Nanobody design against a HalOD1 output domain-containing protein from Salinigranum

The target's only tryptophan lies in a loop at a site that mixes leucines and phenylalanines with charged residues, spread over helices and loops. The target is a HalOD1 output domain-containing protein from Salinigranum, possibly just one domain of it, and the binder is a nanobody, numbered sequentially here. All structures and binding outcomes were computed predictions, not experimental measurements.

Target sequence: MNTTGTAHVRQDDTVLVTRSFTDEQPSKSILHAFAELDVDLFGTEELLADVVDPDALDELLRTADGRIRASMVLWDHPVVVTSDVVRVFDPATDGE

Starting nanobody: QVQLVETGGGLVQPGGSLKLSCAASGSGFFFYLMGWYRQAPGKQRELVATMFVDKPKYSEDSVKGRFTISRDNAKNTVYLQMNSLKPEDTAVYYCNAKTLGGGGYDYWGQGTQVTVSS

Co-folded model of the target and the binder:
């Protein structure tokens, strides 16, 4: 589904991984979620740090008391992360 | 800055085994995409195995089942266990790390020689 006027990607039935975590940094949990997807990162030029500072993300979410979620596109996948859950979505395509 | 030091190479007879180690310096080891490459005389460097987080991948069927990559995050070390070695495995083996948590550089070790001969 295409976004209209916002940087928001949405598809029905599109969550590929939901990872709940405790006592783990959100930035590490993002990497674990992608490891479950068996994504081939050999030759990629995009890094988590190119999208967001991992230390800053971890600190922001740690102090937000559950009231903040971060959304990003990483390795062609939309990602939503909070202080205790990561969701990785299917790469956005048309409205099929 | 990341420094990589490979150890464990040597001379071994066909059918033998070796275990290579690559110790990484610096913080953030968990975020490294670790890999083993090899370069035989007169050939281009080729990928052998990678480790992303806890997920290994192997480049070809000829090494799959004989080689095992593993990591120890407490020691900042990645290993390559090589079993059933054949003369065609003779090469210099290089450790590679690509930092995924800022900086974005490939880092290479100096390499360790593996020689398989009668």
């Amino acid at each position: 589904m295409n976004t209209t006027g916002t940087a928001h990607v949405r598809q029905d039935d599109t969550v590929l991984v939901t990872r709940s975590f405790t006592d783990e940094q959100p930035s590490k949990s993002i990497l674990h979620a992608f490891a479950e997807l068996d994504v081939d990162l050999f030759g990629t030029e995009e890094l988590l740090a190119d999208v967001v500072d991992p230390d800053a993300l971890d600190e922001l979410l740690r102090t937000a008391d559950g009231r903040i979620r971060a959304s990003m596109v990483l390795w062609d996948h939309p990602v939503v992360v909070t202080s205790d859950v990561v969701r990785v979505f299917d790469p956005a395509t048309d409205g099929e | 800055q990341v420094q990589l030091v490979e150890t464990g190479g040597g001379l071994v007879q066909p059918g033998g085994s070796l275990k290579l180690s690559c110790a990484a310096s610096g913080s953030g080891f968990f975020f490294y995409l670790m890999g083993w490459y090899r370069q035989a005389p007169g050939k281009q460097r080729e990928l052998v195995a990678t480790m992303f987080v806890d997920k290994p991948k192997y480049s070809e069927d000829s090494v799959k089942g004989r080689f095992t990559i593993s990591r120890d995050n407490a020691k900042n070390t990645v290993y390559l266990q090589m079993n059933s070695l054949k003369p065609e495995d003779t090469a210099v083996y290089y450790c590679n790390a690509k930092t995924l948590g800022g900086g974005g550089y490939d880092y290479w070790g100096q390499g360790t020689q593996v020689t398989v001969s009668s």

In the starting model, the binder's CDR1 and CDR2 covered the target's helical face from Ser27 to Ala35. Binder Lys57 formed a salt bridge with target Asp38, the binder's framework Leu47 lay against target Phe42, and CDR3 reached target Thr44 and target Leu47. Mutations below always refer to the binder, and each variant was compared with the running best.

The first variant was F30Q/G102S. Phe30 in CDR1 had rested on the target's Lys28, Leu31 and His32, while Gly102 in CDR3 only grazed Ala49. The model found binding about as likely as before. Gln30 merely brushed Lys28, and Ser102 brushed Ala49 and Pro54, suggesting that the aromatic ring at 30 was dispensable.

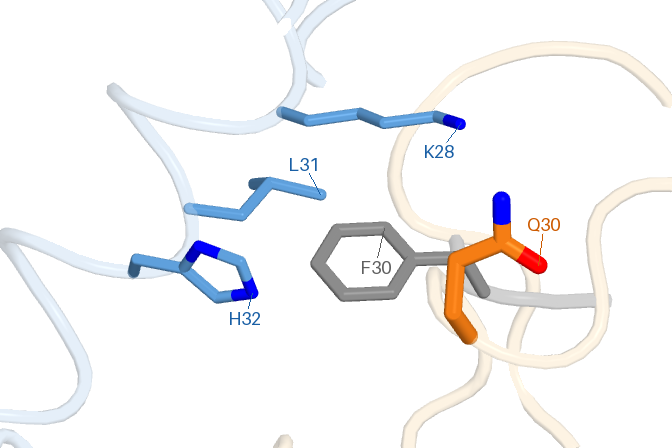
F30Q beside target Lys28, Leu31 and His32, with the old side chain gray, the new one orange and target residues blue. These views use one predicted model apiece and draw its polar contacts as dashes; a bond that most other predictions lack is treated as absent in the text.

F52D/L100Q replaced CDR2's Phe52, nestled among target Leu31, Phe34, Ala35, Leu41 and Trp75, and CDR3's Leu100, which lay on target Leu47. The pair was computed to be unfavorable. No reliable pose emerged, plausibly because polar groups are costly to bury against such oily surfaces.

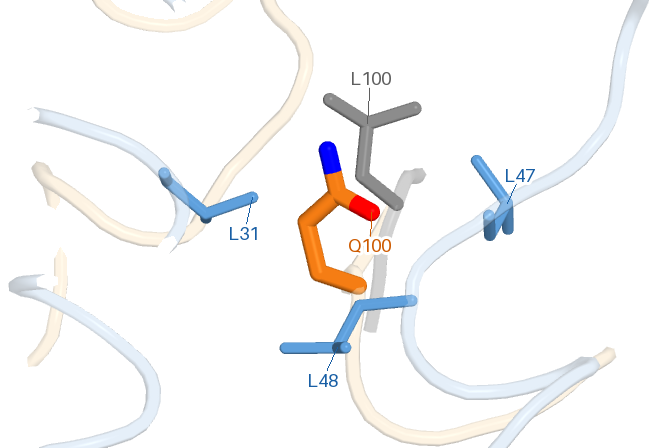
L100Q with target Leu31, Leu47 and Leu48.

In L33Q/G101S, the original residues made only glancing contacts, Leu33 in CDR1 with target Phe42 and Gly101 in CDR3 with Ala49. Predicted binding was essentially unchanged. Gln33 skimmed Leu41 and Phe42 and Ser101 skimmed Ala49, so little seemed to be gained or lost.

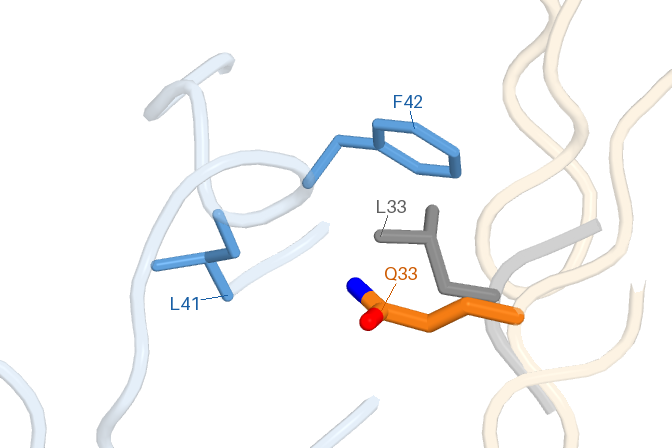
L33Q with target Leu41 and Phe42.

F52A/G104E took the ring of Phe52 out of its hydrophobic pocket and changed a CDR3 glycine that had lightly touched target Leu47. This variant was less likely to bind, by the model, and could not be placed with confidence. Alanine probably left the pocket underfilled, though the new glutamate may have contributed.

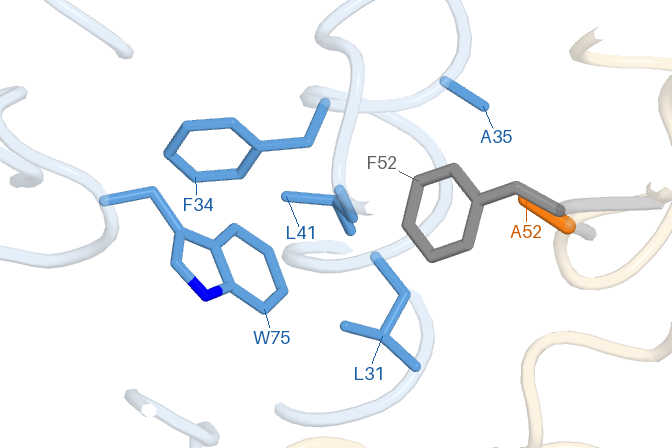
F52A, overlaid on the earlier pose, with target Leu31, Phe34, Ala35, Leu41 and Trp75.

F52V/V53Y altered the same pocket residue along with Val53, which sat on the target helix at Leu31, His32 and Ala35. The computed effect was unfavorable, and the pose was uncertain. Valine may have been too short at 52, tyrosine too bulky at 53, or both.

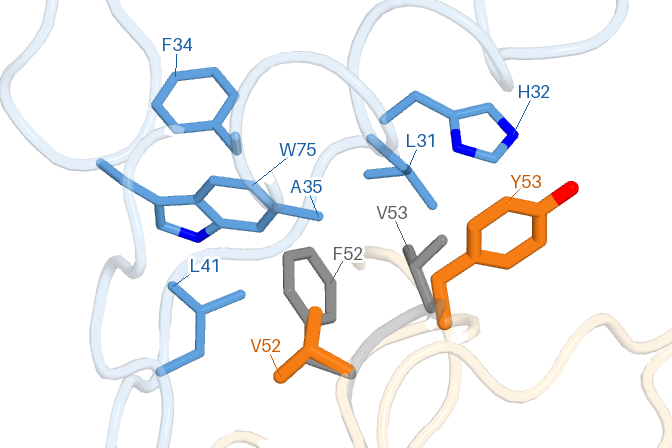
F52V/V53Y, overlaid on the earlier pose, with target Leu31, His32, Phe34, Ala35, Leu41 and Trp75.

F30Y added a hydroxyl to the ring lying across target Lys28, Leu31 and His32. It was computed to be roughly neutral. Tyr30 kept only His32, while binder Leu100 picked up target Trp75. Position 30 again appeared tolerant.

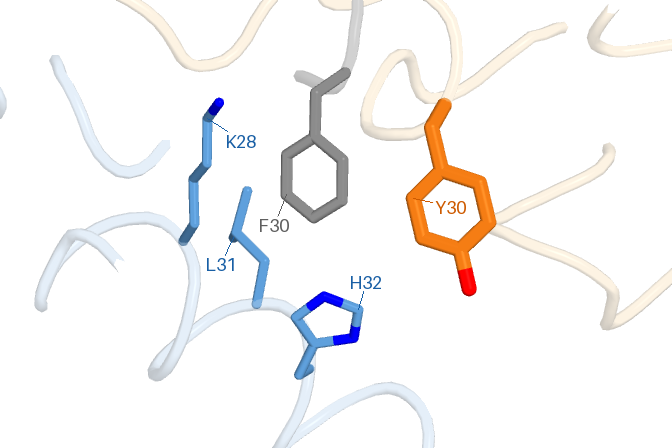
F30Y with target Lys28, Leu31 and His32.

G101L/G103R put side chains on two CDR3 glycines, the first just touching target Ala49 and the second making no lasting contact. By the model, this variant was far more likely to bind, and it became the running best. The pose shifted. Leu101 settled against target Ser27, Leu48 and Pro54 and made a backbone-to-backbone hydrogen bond with Ala49, while Arg103 only grazed target Leu47. Binder Leu100 formed a similar bond with Leu48 and reached Trp75. In CDR1, Tyr32 met target Leu31 and Phe30 lost its packing. Replacing flexible glycines probably helped the loop pair with the target backbone while burying more hydrophobic surface, although neither mutation was tested alone.

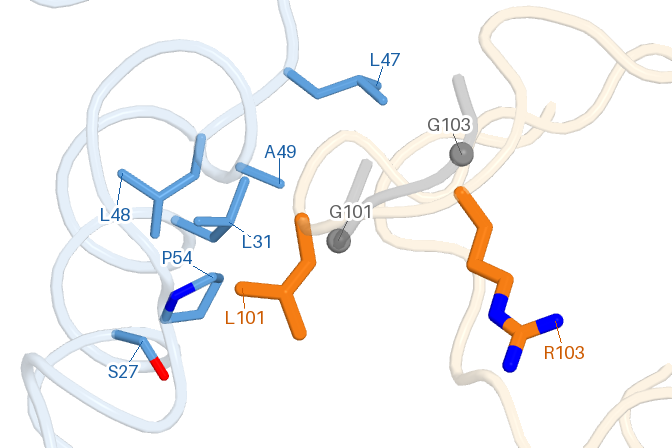
G101L/G103R with target Ser27, Leu31, Leu47, Leu48, Ala49 and Pro54.

Next came F52M/G102Y. In the new pose Phe52 contacted target Phe34, Ala35 and Leu41, and Gly102 skimmed target Leu47 and Ala49. The combination was computed to be favorable and was carried forward. Met52 fitted against Leu31, Ala35 and Leu41, while Tyr102 lay on Pro54 and Asp55 and hydrogen-bonded to the aspartate. Tyrosine suits a proline beside an acid, and flexible methionine may have adapted better to the pocket, so either could have helped.

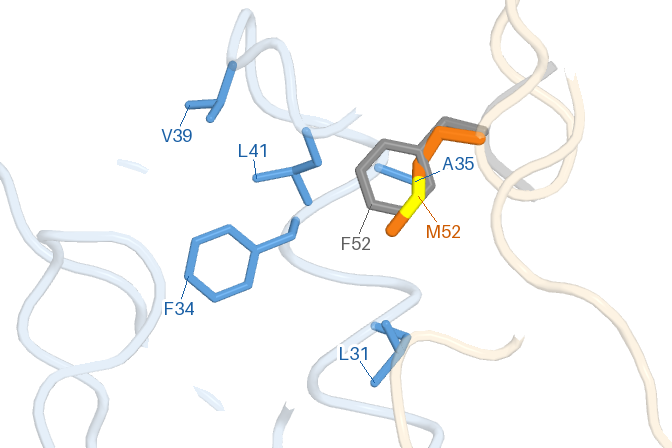
F52M with target Leu31, Phe34, Ala35, Val39 and Leu41.

L33I changed only the branching of a side chain that now rested on target Leu41. The model rated binding less likely. Ile33 moved to Phe42, and the binder's Tyr32 lost target Lys28. Elsewhere, binder Phe30, Thr50 and Leu100 gained contacts with His32, Phe42 and Leu41, respectively. These exchanges did not clearly explain the decline.

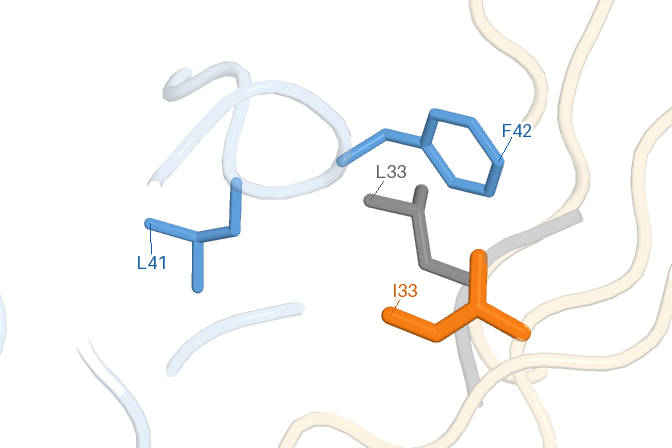
L33I with target Leu41 and Phe42.

L33P/Y102L replaced that leucine on target Leu41 and the tyrosine on Pro54 and Asp55. The result was computed to be strongly unfavorable, with no dependable pose. Proline could have distorted the backbone at the end of CDR1, and leucine at 102 had no hydroxyl to offer Asp55.

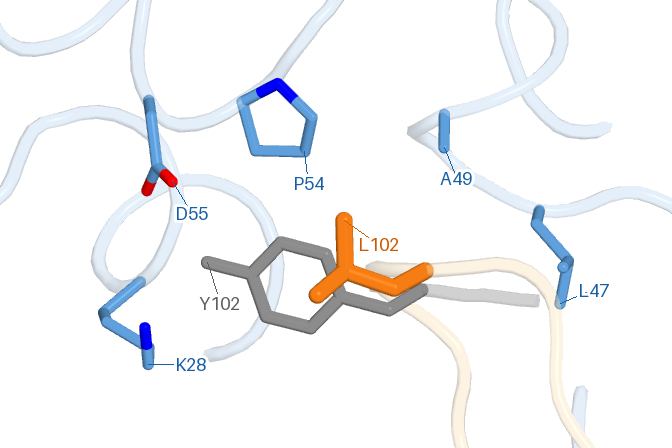
Y102L with target Lys28, Leu47, Ala49, Pro54 and Asp55.

L101S/Y102L exchanged the same tyrosine together with Leu101, which contacted target Ser27, Lys28, Leu31 and Leu48 and bonded to the Ala49 backbone. Binding became far less likely, by the model, and no convincing complex formed. Serine presumably could not cover the two target leucines, but Y102L was common to this variant and the previous one and may have driven both results.

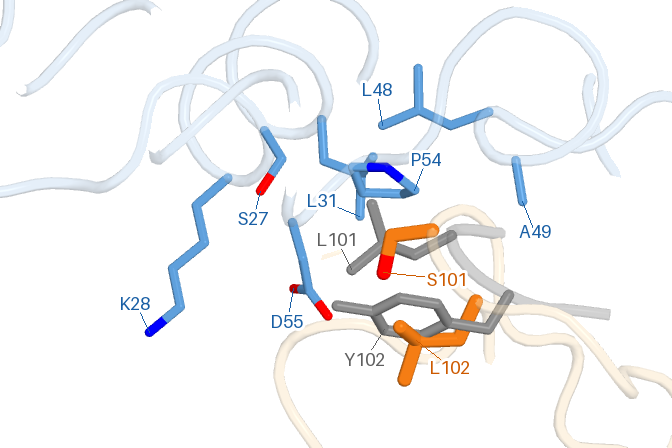
L101S/Y102L with target Ser27, Lys28, Leu31, Leu48, Ala49, Pro54 and Asp55.

K98V shortened a CDR3 lysine that at this stage only brushed target Phe42. It was computed to be unfavorable. Val98 made no persistent contact, although binder Arg103 gained a hydrogen bond to the backbone of target Glu45. Lysine's reach may have mattered more than its faint contact implied.

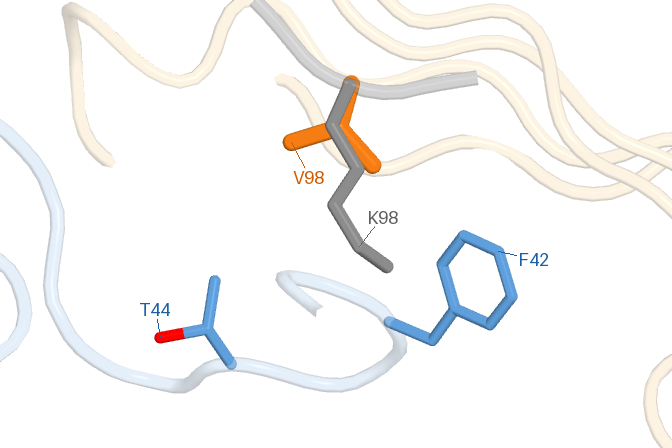
K98V with target Phe42 and Thr44.

M52L acted on the methionine lying against target Leu31, Ala35 and Leu41. The model judged this variant more likely to bind, making it the running best. Leu52 retained Leu31 and Ala35. The binder's Phe31 took over target Lys28 and Leu31 from Tyr32, Lys98 settled on Phe42, and Leu101 let go of Ser27. Since position 52 itself touched less, the gain probably came from a less flexible side chain and better seating of the surrounding loops.

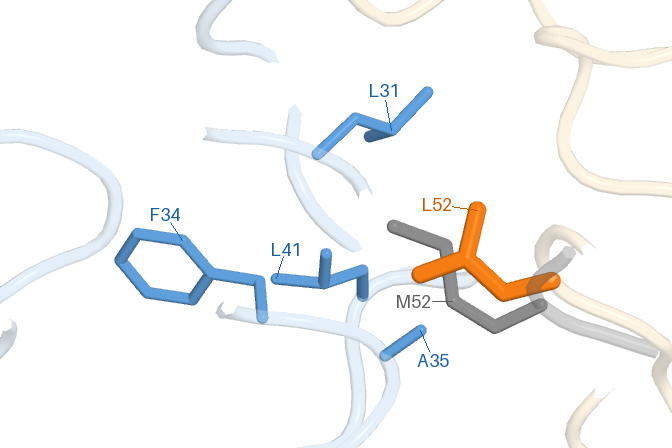
M52L with target Leu31, Phe34, Ala35 and Leu41.

L101K introduced a charge where leucine had contacted target Lys28, Leu31 and Leu48 and bonded to the Ala49 backbone. Its computed effect was unfavorable. Lys101 kept the backbone bond but turned toward Pro54 and formed a salt bridge with Asp55. Binder Leu100 lost target Leu31 and Leu41, and Tyr102 lost a hydrogen bond to Lys28. Neither the salt bridge nor new CDR1 contacts appeared to repay the lost hydrophobic packing.

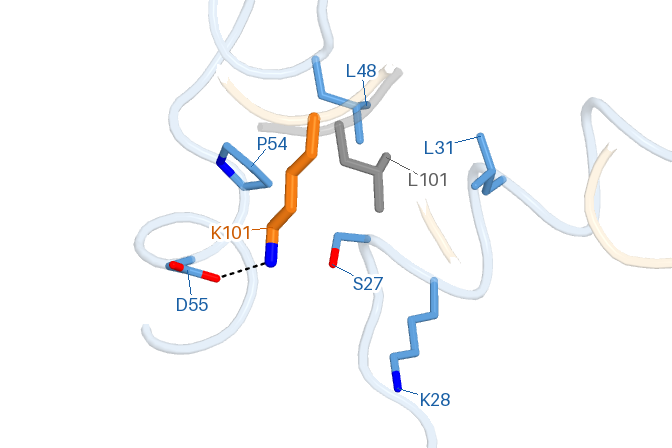
L101K with target Ser27, Lys28, Leu31, Leu48, Pro54 and Asp55.

F30Y/L52A involved Phe30, by now just grazing target His32, and Leu52, seated on Leu31 and Ala35. This design was much less likely to bind, by the model. Tyr30 lay against Lys28 and hydrogen-bonded to His32, but Ala52 scarcely reached Ala35. Binder Lys98 traded its packing on Phe42 and Thr44 for a bond to the Phe42 backbone. F30Y had been neutral alone, albeit in the earlier pose, so the emptied pocket was the likelier cause.

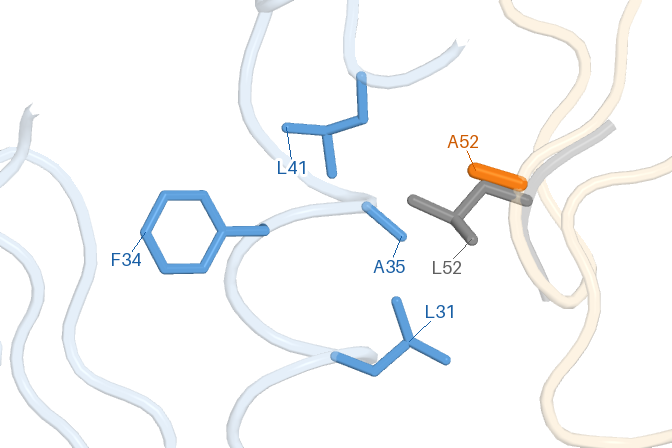
L52A with target Leu31, Phe34, Ala35 and Leu41.

K98M/R103Y removed two positive charges from CDR3. Lys98 had lain along target Phe42 and Thr44, bonding to the Thr44 backbone. Arg103 had covered target Leu47 and Ala49, with a bond to the Ala49 backbone and a salt bridge to Asp50. The pair was computed to be unfavorable. Met98 kept only Phe42, and Tyr103 preserved most of arginine's contacts but traded the salt bridge for packing and a hydrogen bond with Asp50. Binder Leu33 and Leu100 both left Leu41. On this acidic target, either lost charge could have mattered.

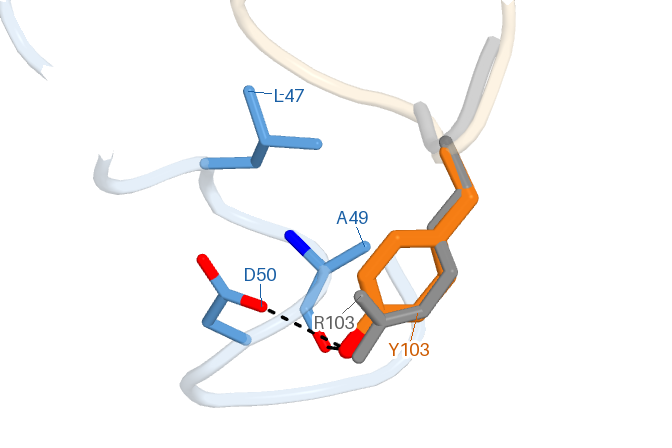
R103Y with target Leu47, Ala49 and Asp50.

V53W/K57L changed two CDR2 residues: Val53 on target Leu31, His32 and Ala35, and Lys57, which touched Asp38 and bonded to the Leu37 backbone. The model made binding far less likely. Trp53 moved to Phe34, Ala35 and Leu41, and Leu57 to Phe42. Binder Lys55 lost its salt bridge with Glu36, while Leu33 and Lys98 lost Leu41 and Phe42. The large ring may have displaced CDR2 just as the loop gave up a polar anchor.

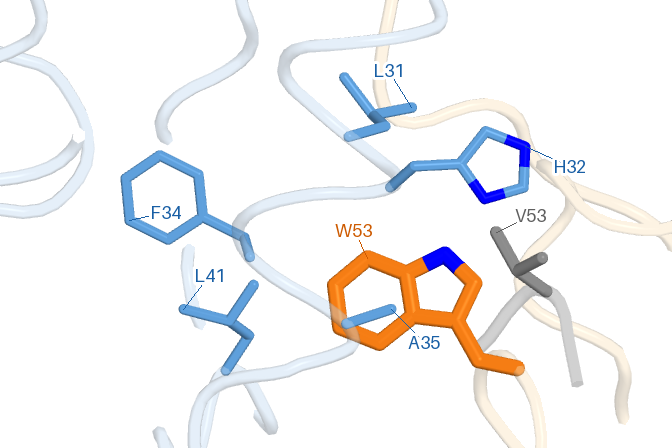
V53W with target Leu31, His32, Phe34, Ala35 and Leu41.

The best design overall was the M52L variant, carrying F52L/G101L/G102Y/G103R relative to the start. By the model it was far more likely to bind than the starting nanobody, and its interface was predicted with confidence.

Final nanobody: QVQLVETGGGLVQPGGSLKLSCAASGSGFFFYLMGWYRQAPGKQRELVATMLVDKPKYSEDSVKGRFTISRDNAKNTVYLQMNSLKPEDTAVYYCNAKTLLYRGYDYWGQGTQVTVSS

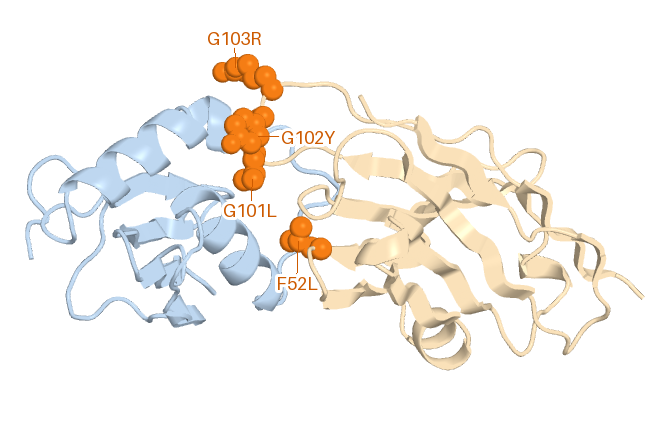
The final complex, with the target pale blue, the binder pale orange and the side chains that differ from the start as orange spheres.

The predictions favored a hydrophobic center built around target Leu31, Ala35, Leu41, Leu48 and Trp75. It was best served by leucines at binder positions 33, 52, 100 and 101, with a compact valine at 53 and the backbone of 100 and 101 paired with target Leu48 and Ala49. At the rim, they favored Tyr102 over target Pro54 and Asp55, Arg103 near Asp50, Lys98 along Phe42 and Thr44, and Lys55 and Lys57 toward Glu36 and Asp38. Binder position 30 tolerated change. Single mutations argued against isoleucine at 33, valine at 98 and lysine at 101. Paired mutations, with less certain attribution, argued against small or charged residues at 52, large rings at 53, proline at 33, leucine at 102 and removal of the rim's positive charges.